Mutating an antibody Fv against a DUF1830 domain-containing protein

Target, a DUF1830 domain-containing protein from Mastigocoleus: MTQKFQAGQIVYLQEGDTRLYAEVIQVVASRQLCWVRPLFLEVKSGDEEPQITGLQEAFDLLWSISLFYPALDVEVINSICQISQEGSKSEMTPSICKQKLNEFIHRVWQSQKNANLSDEK

Starting heavy (HC) and light (LC) chains, each numbered sequentially: VH: QVQLQESGPGLVKPSETLSLTCAVSGYSISSGYIWGWIRQPPGKGLEWIGSIYQNGYTNYNPSLKSRVTISVDTSKNQFSLKLSSVTAADTAVYYCAGGENLDSLSSNWGQGTLVTVSS VL: QSVLTQPPSVSAAPGQKVTISCSGSSSNVGIYFDSWYQQLPGTAPKLLIYDDNKRPSGIPDRFSGSKSGTSATLGITGLQTGDEADYYCGTWDSFLHMVFGGGTKLEIK

Computed backbone of the complex, before any changes:
């Protein structure tokens, strides 16, 4: 019985210069899958300050637990606070948030899909 | 054992809102991870409408998303479906379903209720 | 349109064995937790197989499930006239959408 994460834990998945931070809703240990709820995307290019995109009304994902790493509280606290403040005066619509998340997912999916599908047997 | 029972009007007029309730007995709805609605048009296959999850989050079939609302009333141990702006294409048997975790949503189904959309 | 493809019908004699196939067609979405349902005429679907190959309590072992890649198979041995029903495969995708196959009608002759 190998439980990598706990419900409520914040995790991240990285592709290129972008991290998806998400909350774990449930771990499905028998299948090594993780049900996550996206919180925000962080883009950090070189020495520039990270760009944060909140994903408050985006959709949940059911993906391999091996794609995720634990997030430290210091990594996420300021970003969550910033998103909450911007949410009360938000210029981001739900459709824009979903589009940005979909673009990230497509990059991840393309880089992973053949390896993951061939190993599931 | 866990039992689910659909209730609501069997006839709905076009452009109105279809509203159904699923009563859950033998199990506390707040202890379950996922509760959902599935429909089946006469003579056709099963179509997932949407689900409501632990923490109150909802996920809906993209083809229906703008018209669907699923909600929970924990005090009555019930969850509900509202489908707005119905047409004849929404005529179907509607089933509620649920489970304790993600891999068991489909283990507990209601008996189904036919809803006809007709003027 | 269903992302899971099933034959529309199969037929067999009592006592024989039948298999029903279910093939995934999605190129960009993972498909997990294959399940199989029996729907007798006029009744709600009943879970036969979950988690690819597991049987709920009360389902006899003449019902079996298997998975290879994005394809799944329901096997039924010792066919009885009471097995005449519609059979659906189902799964969860990477976006937590529940997805069903189009169904297979089993006729017992």
């Amino acid at each position: 019985m190998t439980q990598k994460f706990q419900a409520g834990q914040i995790v991240y998945l990285q592709e290129g210069d972008t991290r998806l931070y998400a909350e774990v809703i449930q771990v499905v240990a028998s299948r090594q899958l993780c049900w996550v709820r996206p919180l925000f995307l962080e883009v950090k290019s070189g020495d520039e300050e990270p760009q944060i995109t909140g994903l408050q009304e985006a959709f949940d994902l059911l993906w391999s637990i091996s794609l995720f790493y634990p997030a430290l509280d210091v990594e996420v606290i300021n970003s969550i606070c910033q998103i909450s403040q911007e949410g009360s005066k938000s210029e981001m619509t739900p459709s824009i948030c979903k589009q940005k998340l979909n673009e990230f997912i497509h990059r991840v999916w393309q880089s992973q899909k053949n390896a993951n599908l061939s190993d599931e047997k | 054992q866990v039992q689910l029972q659909e209730s609501g009007p069997g006839l709905v007029k076009p452009s109105e809102t279809l509203s159904l309730t699923c009563a859950v007995s033998g199990y506390s709805i707040s202890s379950g991870y996922i509760w959902g609605w599935i429909r089946q048009p006469p003579g056709k296959g099963l179509e997932w409408i949407g689900s409501i999850y632990q923490n109150g989050y909802t996920n809906y079939n993209p083809s229906l998303k703008s018209r669907v609302t699923i909600s929970v009333d924990t005090s009555k141990n019930q969850f509900s479906l509202k489908l707005s702006s119905v047409t004849a294409a929404d005529t179907a048997v509607y089933y509620c379903a649920g489970g304790e975790n993600l891999d068991s949503l489909s283990s507990n189904w209601g008996q189904g209720t036919l809803v006809t959309v007709s003027s | 349109q269903s992302v899971l493809t099933q034959p529309p019908s199969v037929s067999a004699a009592p006592g024989q064995k039948v298999t029903i196939s279910c093939s995934g067609s999605s190129s960009n979405v993972g498909i997990y937790f294959d399940s199989w349902y029996q729907q007798l005429p006029g009744t709600a679907p009943k879970l036969l197989i979950y988690d690819d190959n597991k049987r709920p309590s009360g389902i006899p072992d003449r019902f079996s499930g298997s998975k290879s890649g994005t394809s799944a198979t329901l096997g039924i041995t010792g066919l009885q006239t009471g097995d005449e029903a519609d059979y659906y495969c189902g799964t969860w995708d990477s976006f937590l959408h529940m997805v069903f196959g189009g169904g297979t009608k089993l006729e017992i002759k």

All structures and binding effects here are computed predictions, not experimental measurements.

Round 1. LC Y32Q replaced a CDR-L1 tyrosine that lay against target L33 and L62. For this binder, the mutation was predicted to hinder binding. No reliable pose emerged, but a polar amide probably covered the two leucines less well than an aromatic ring.

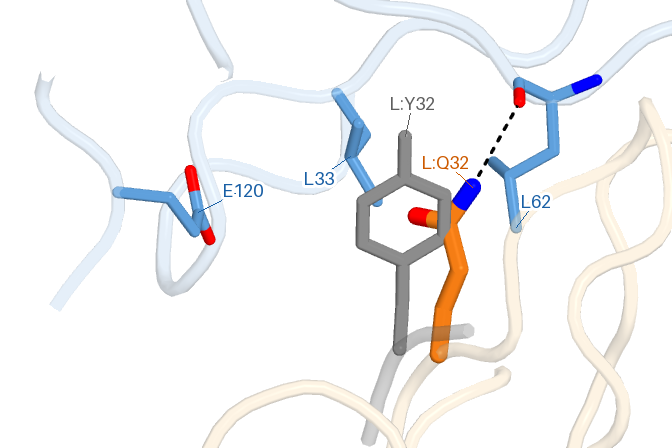
LC Y32Q with target L33, L62 and E120, showing the old side chain in gray, the new one in orange and target residues in blue. These views use one predicted model apiece and draw its polar contacts as dashes; the description keeps to bonds found in a majority of the models.

Round 2. LC F33H changed the neighboring phenylalanine, which contacted target V28, R31, L33 and L62. The variant was modelled as a weaker binder than the starting design. Its placement was uncertain; histidine may have been too polar for this largely hydrophobic patch.

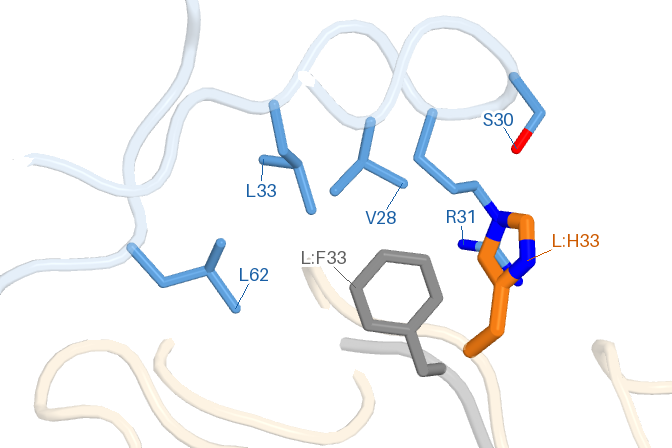
LC F33H, overlaid on the earlier pose, with target V28, R31, L33 and L62.

Round 3. LC D51W+L96N changed a CDR-L2 aspartate salt-bridged to target R31 and a CDR-L3 leucine touching target W35, D60 and L62. The pair was a large predicted loss for binding. The new contacts could not be established. Removing either the complementary charge or the nonpolar packing could have been responsible.

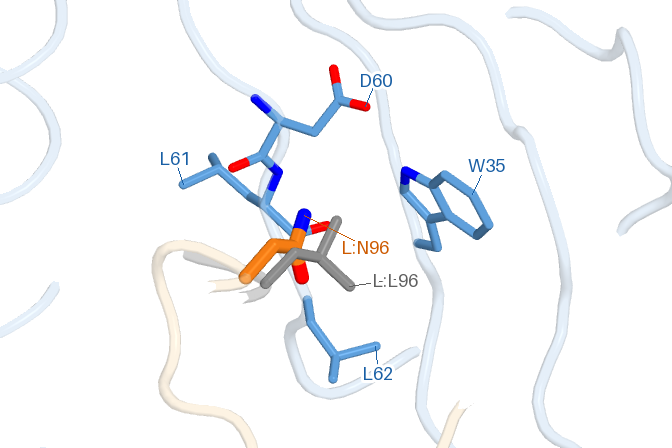
LC L96N, overlaid on the earlier pose, with target W35, D60, L61 and L62.

Round 4. HC Y57F+LC L96R altered a CDR-H2 tyrosine resting on target R37, along with the same CDR-L3 leucine. In the prediction, this binder greatly underperformed the starting design. With no dependable pose, the cause stayed open: arginine may have fitted poorly beside target W35 and L62, despite the nearby acid, or the tyrosine hydroxyl may have mattered.

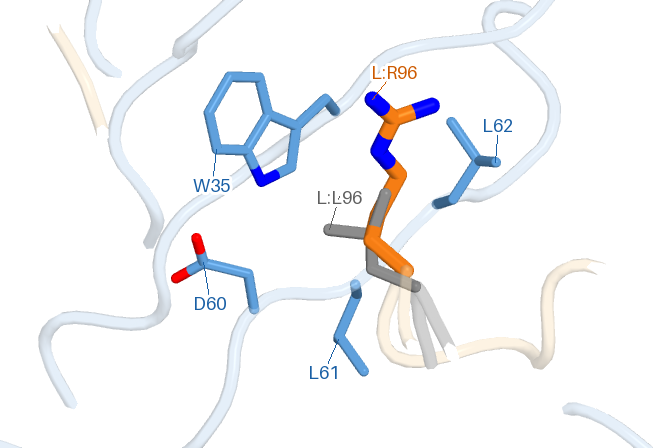
LC L96R with target W35, D60, L61 and L62.

Round 5. LC S94Q lengthened a CDR-L3 residue whose backbone hydrogen-bonded to that of target L62. Introducing it brought a computed decline in binding. The complex was not confidently placed. Glutamine could in principle make the same backbone bond, so its long polar side chain was the likelier problem.

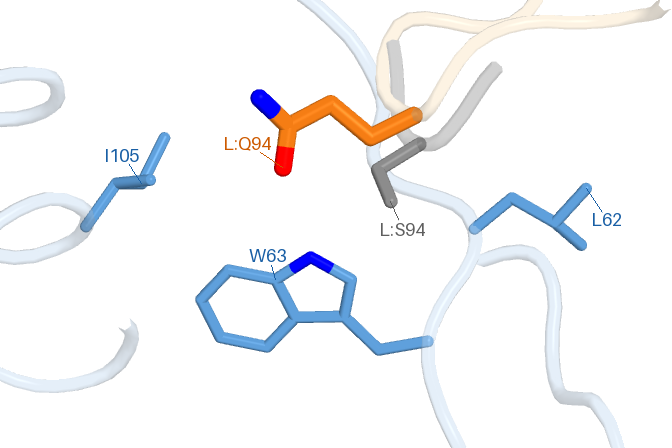
LC S94Q with target L62, W63 and I105.

Round 6. LC F33Q+D93E+L96V combined mutations at the phenylalanine on the target V28 patch, a CDR-L3 aspartate that grazed target L62, and the leucine beside target W35. Predicted verdict: a large loss. The geometry was unresolved, and this round could not separate the mutations' effects.

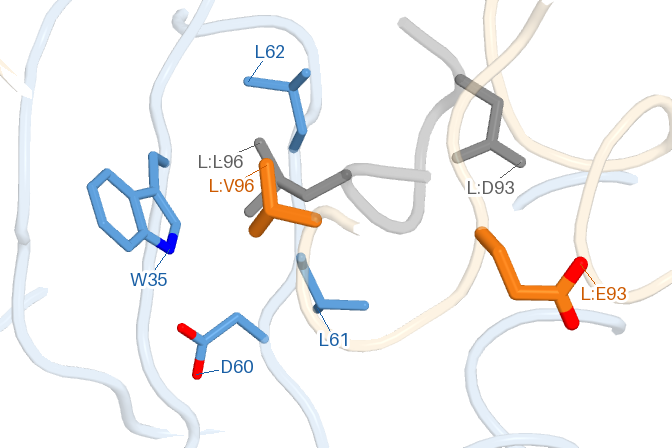
LC D93E+L96V with target W35, D60, L61 and L62.

Round 7. LC F33Q alone removed the ring contacting target V28, R31, L33 and L62. For this binder, it was expected to hinder binding, though less than the triple mutation had. Again the pose was unreliable. Together with the histidine result, this suggested that the position needed a nonpolar side chain.

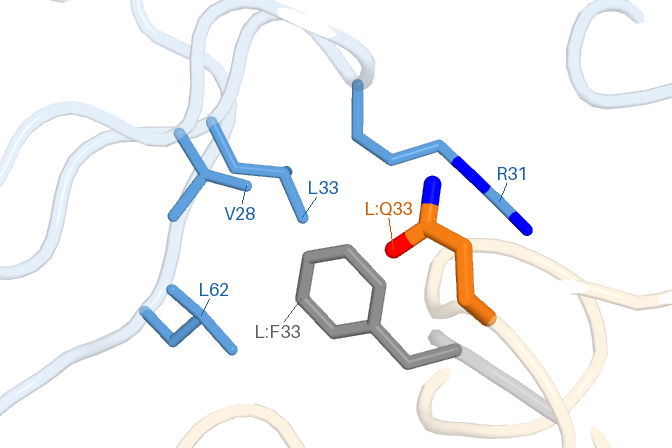
LC F33Q, overlaid on the earlier pose, with target V28, R31, L33 and L62.

Round 8. LC N28I+D51Q+D93I changed a CDR-L1 asparagine against target W109, the aspartate paired with target R31, and the aspartate at the edge of target L62. The variant was predicted to be a far weaker binder than the starting design. No trustworthy structure resulted. As in round 3, losing the LC D51 charge was a plausible but unisolated cause.

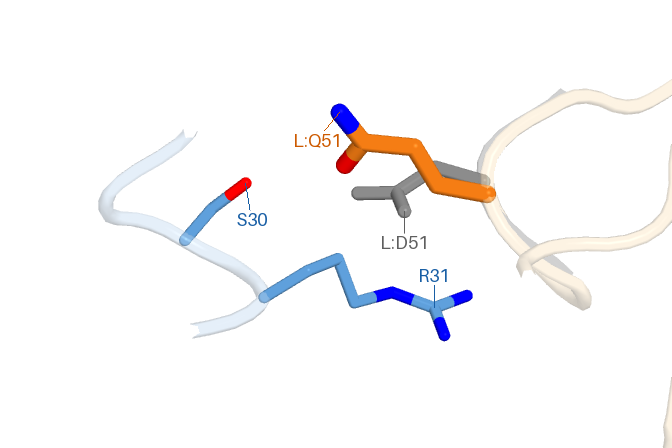
LC D51Q, overlaid on the earlier pose, with target S30 and R31.

Round 9. LC F33L put an aliphatic side chain in place of the ring on target V28, R31, L33 and L62. The mutation was modelled as roughly binding-neutral and was not kept. Leucine still met target R31 and L33, though not V28 or L62. Since histidine and glutamine had both fared worse, hydrophobicity seemed to matter more here than aromaticity.

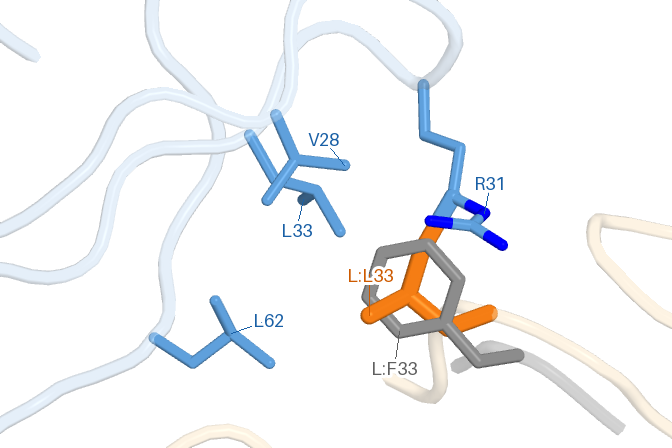
LC F33L with target V28, R31, L33 and L62.

Round 10. LC N28Y+L96V replaced the asparagine on target W109 and shortened the leucine touching target W35, D60 and L62. The binder bearing both far outperformed the starting design in the prediction and became the best design so far. LC Y28 only brushed target W109, while LC V96 retained target W35 and D60. Both LC V96 and LC F33 lost contact with target L62, and HC Y53 gained target I25. The smaller valine may have let the Fv settle differently, but these contacts did not explain so large a gain. Neither mutation was tested alone, and L96V had also appeared in round 6's poor variant.

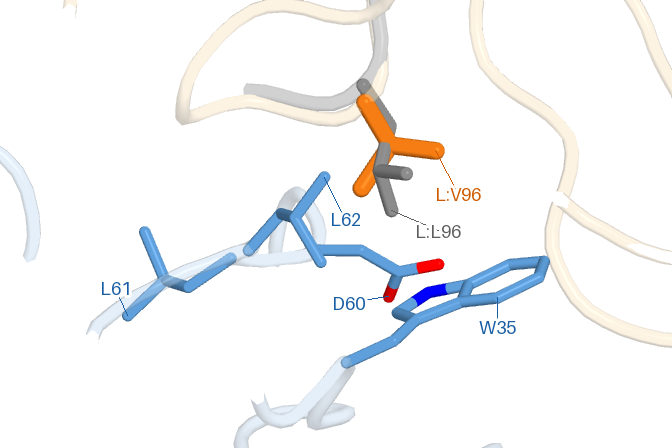
LC L96V with target W35, D60, L61 and L62.

Round 11. HC Y53R+LC W92M+LC S94L changed a CDR-H2 tyrosine on target I25 and W35, a CDR-L3 tryptophan skimming target L62, and the serine backbone-bonded to that leucine. Introducing them gave a predicted improvement in binding, and all were carried forward. HC R53 kept target W35 but lost I25, and LC M92 remained marginal. LC L94 preserved the backbone bond and added packing against target W63, which may have suited leucine better than round 5's glutamine. HC Y57 also gained contact with target W35 and hydrogen bonds to target R37 and D60. No single mutation could be credited.

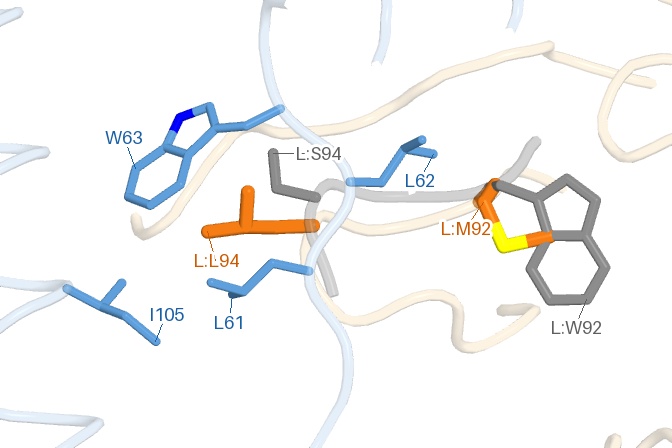
LC W92M+S94L with target L61, L62, W63 and I105.

Round 12. LC D93N+F95V neutralized the aspartate bordering target L62 and shrank a CDR-L3 phenylalanine lying on target F59 and L61. Computed verdict: a loss, so the round 11 design stood. LC N93 remained peripheral, LC V95 reached only target F59, and a hydrogen bond from LC Y28 to target H106 disappeared. Valine was probably too short to replace the ring, although the lost charge could have contributed.

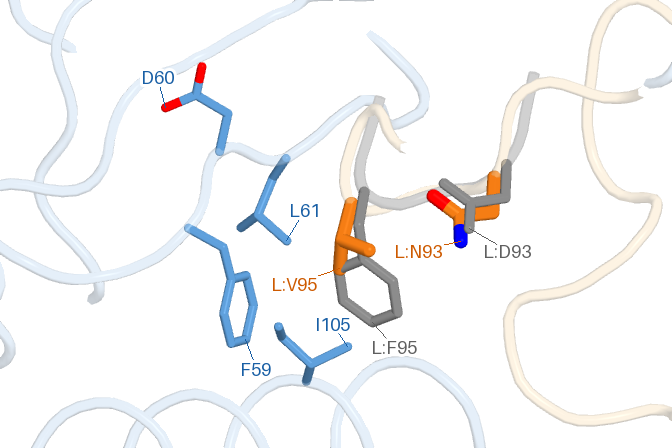
LC D93N+F95V with target F59, D60, L61 and I105.

Round 13. HC N59F replaced a CDR-H2 asparagine hydrogen-bonded to target D60. For this binder, the mutation was predicted to help binding, and it was kept. The new ring packed against target W35. HC R53 gained contact with target I25 and a hydrogen bond to target Q26, while HC Y57 lost its bond to target R37. Covering the tryptophan with a nonpolar ring apparently outweighed the polar contacts given up.

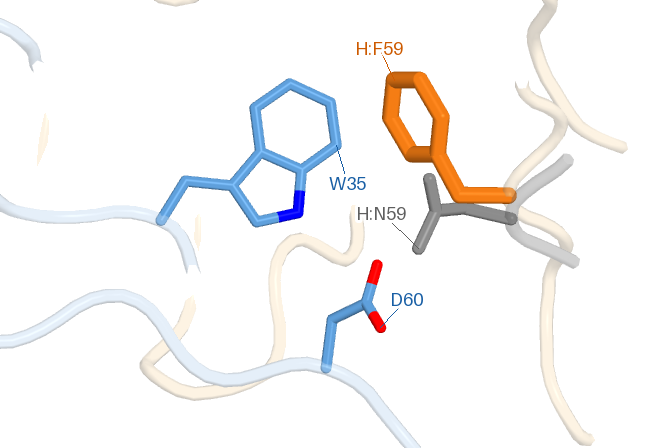
HC N59F with target W35 and D60.

Round 14. LC L94S+F95I+V96L restored two starting residues and changed the phenylalanine between them. Beforehand, LC L94 touched target W63 and W109, LC F95 touched target F59 and L61, and LC V96 touched target W35 and D60. The variant was modelled as far weaker in binding than the best design so far. LC S94 kept the backbone bond but lost both tryptophans, and LC I95 lost target L61. LC L96 added target L61 and L62, and LC V29 met target W109, but HC R53 lost target I25 and HC Y57 lost target D60. The redistributed bulk in CDR-L3 may have unsettled the HC contacts, though the mutations' effects were inseparable.

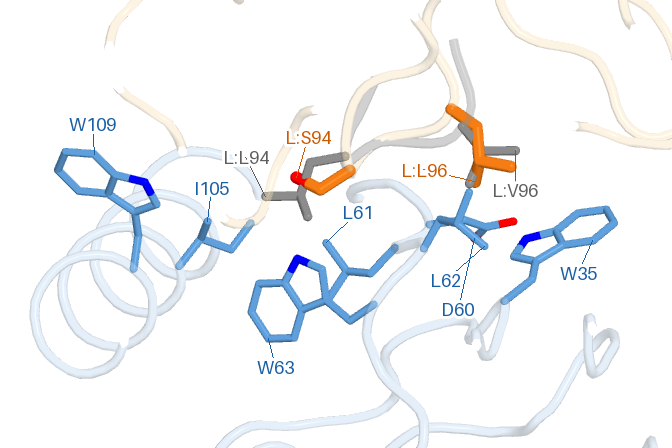
LC L94S+V96L with target W35, D60, L61, L62, W63, I105 and W109.

The best design overall came from round 13 and carried HC Y53R+N59F and LC N28Y+W92M+S94L+L96V. Its interface was confidently modelled, and its predicted binding was far better than that of the start.

Final sequences: VH: QVQLQESGPGLVKPSETLSLTCAVSGYSISSGYIWGWIRQPPGKGLEWIGSIRQNGYTFYNPSLKSRVTISVDTSKNQFSLKLSSVTAADTAVYYCAGGENLDSLSSNWGQGTLVTVSS VL: QSVLTQPPSVSAAPGQKVTISCSGSSSYVGIYFDSWYQQLPGTAPKLLIYDDNKRPSGIPDRFSGSKSGTSATLGITGLQTGDEADYYCGTMDLFVHMVFGGGTKLEIK

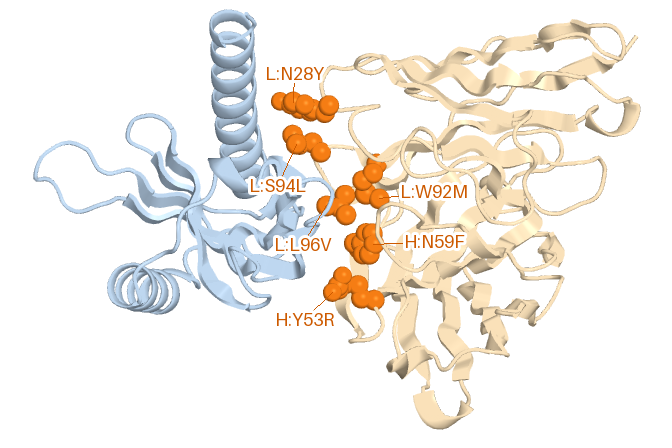
The final complex, with the target in pale blue, the binder in pale orange and side chains differing from the start as orange spheres.

For this target, the predictions favored hydrophobic cover over the strand residues L33, W35 and L62, bordered by polar partners. The individually tested positions gave the clearest guidance: tyrosine at LC 32 against target L33 and L62, phenylalanine or leucine at LC 33 against target L33, and phenylalanine at HC 59 against target W35.

Combined mutations and modelled contacts gave more tentative support to the rest. In CDR-L3, they favored leucine at LC 94, backbone-bonded to target L62 and reaching target W63 and W109, a large ring at LC 95 over target F59 and L61, and compact valine at LC 96 beside target W35. Around these, LC Y28 met target W109, LC D51 and D52 paired with target R31, HC R53 bonded to target Q26, and HC Y57 bonded to target D60.

The predictions argued against polar replacements such as glutamine at LC 32, 33 or 94 and, less certainly, against removing the LC D51 charge, shrinking LC F95, or putting a polar or charged side chain at LC 96.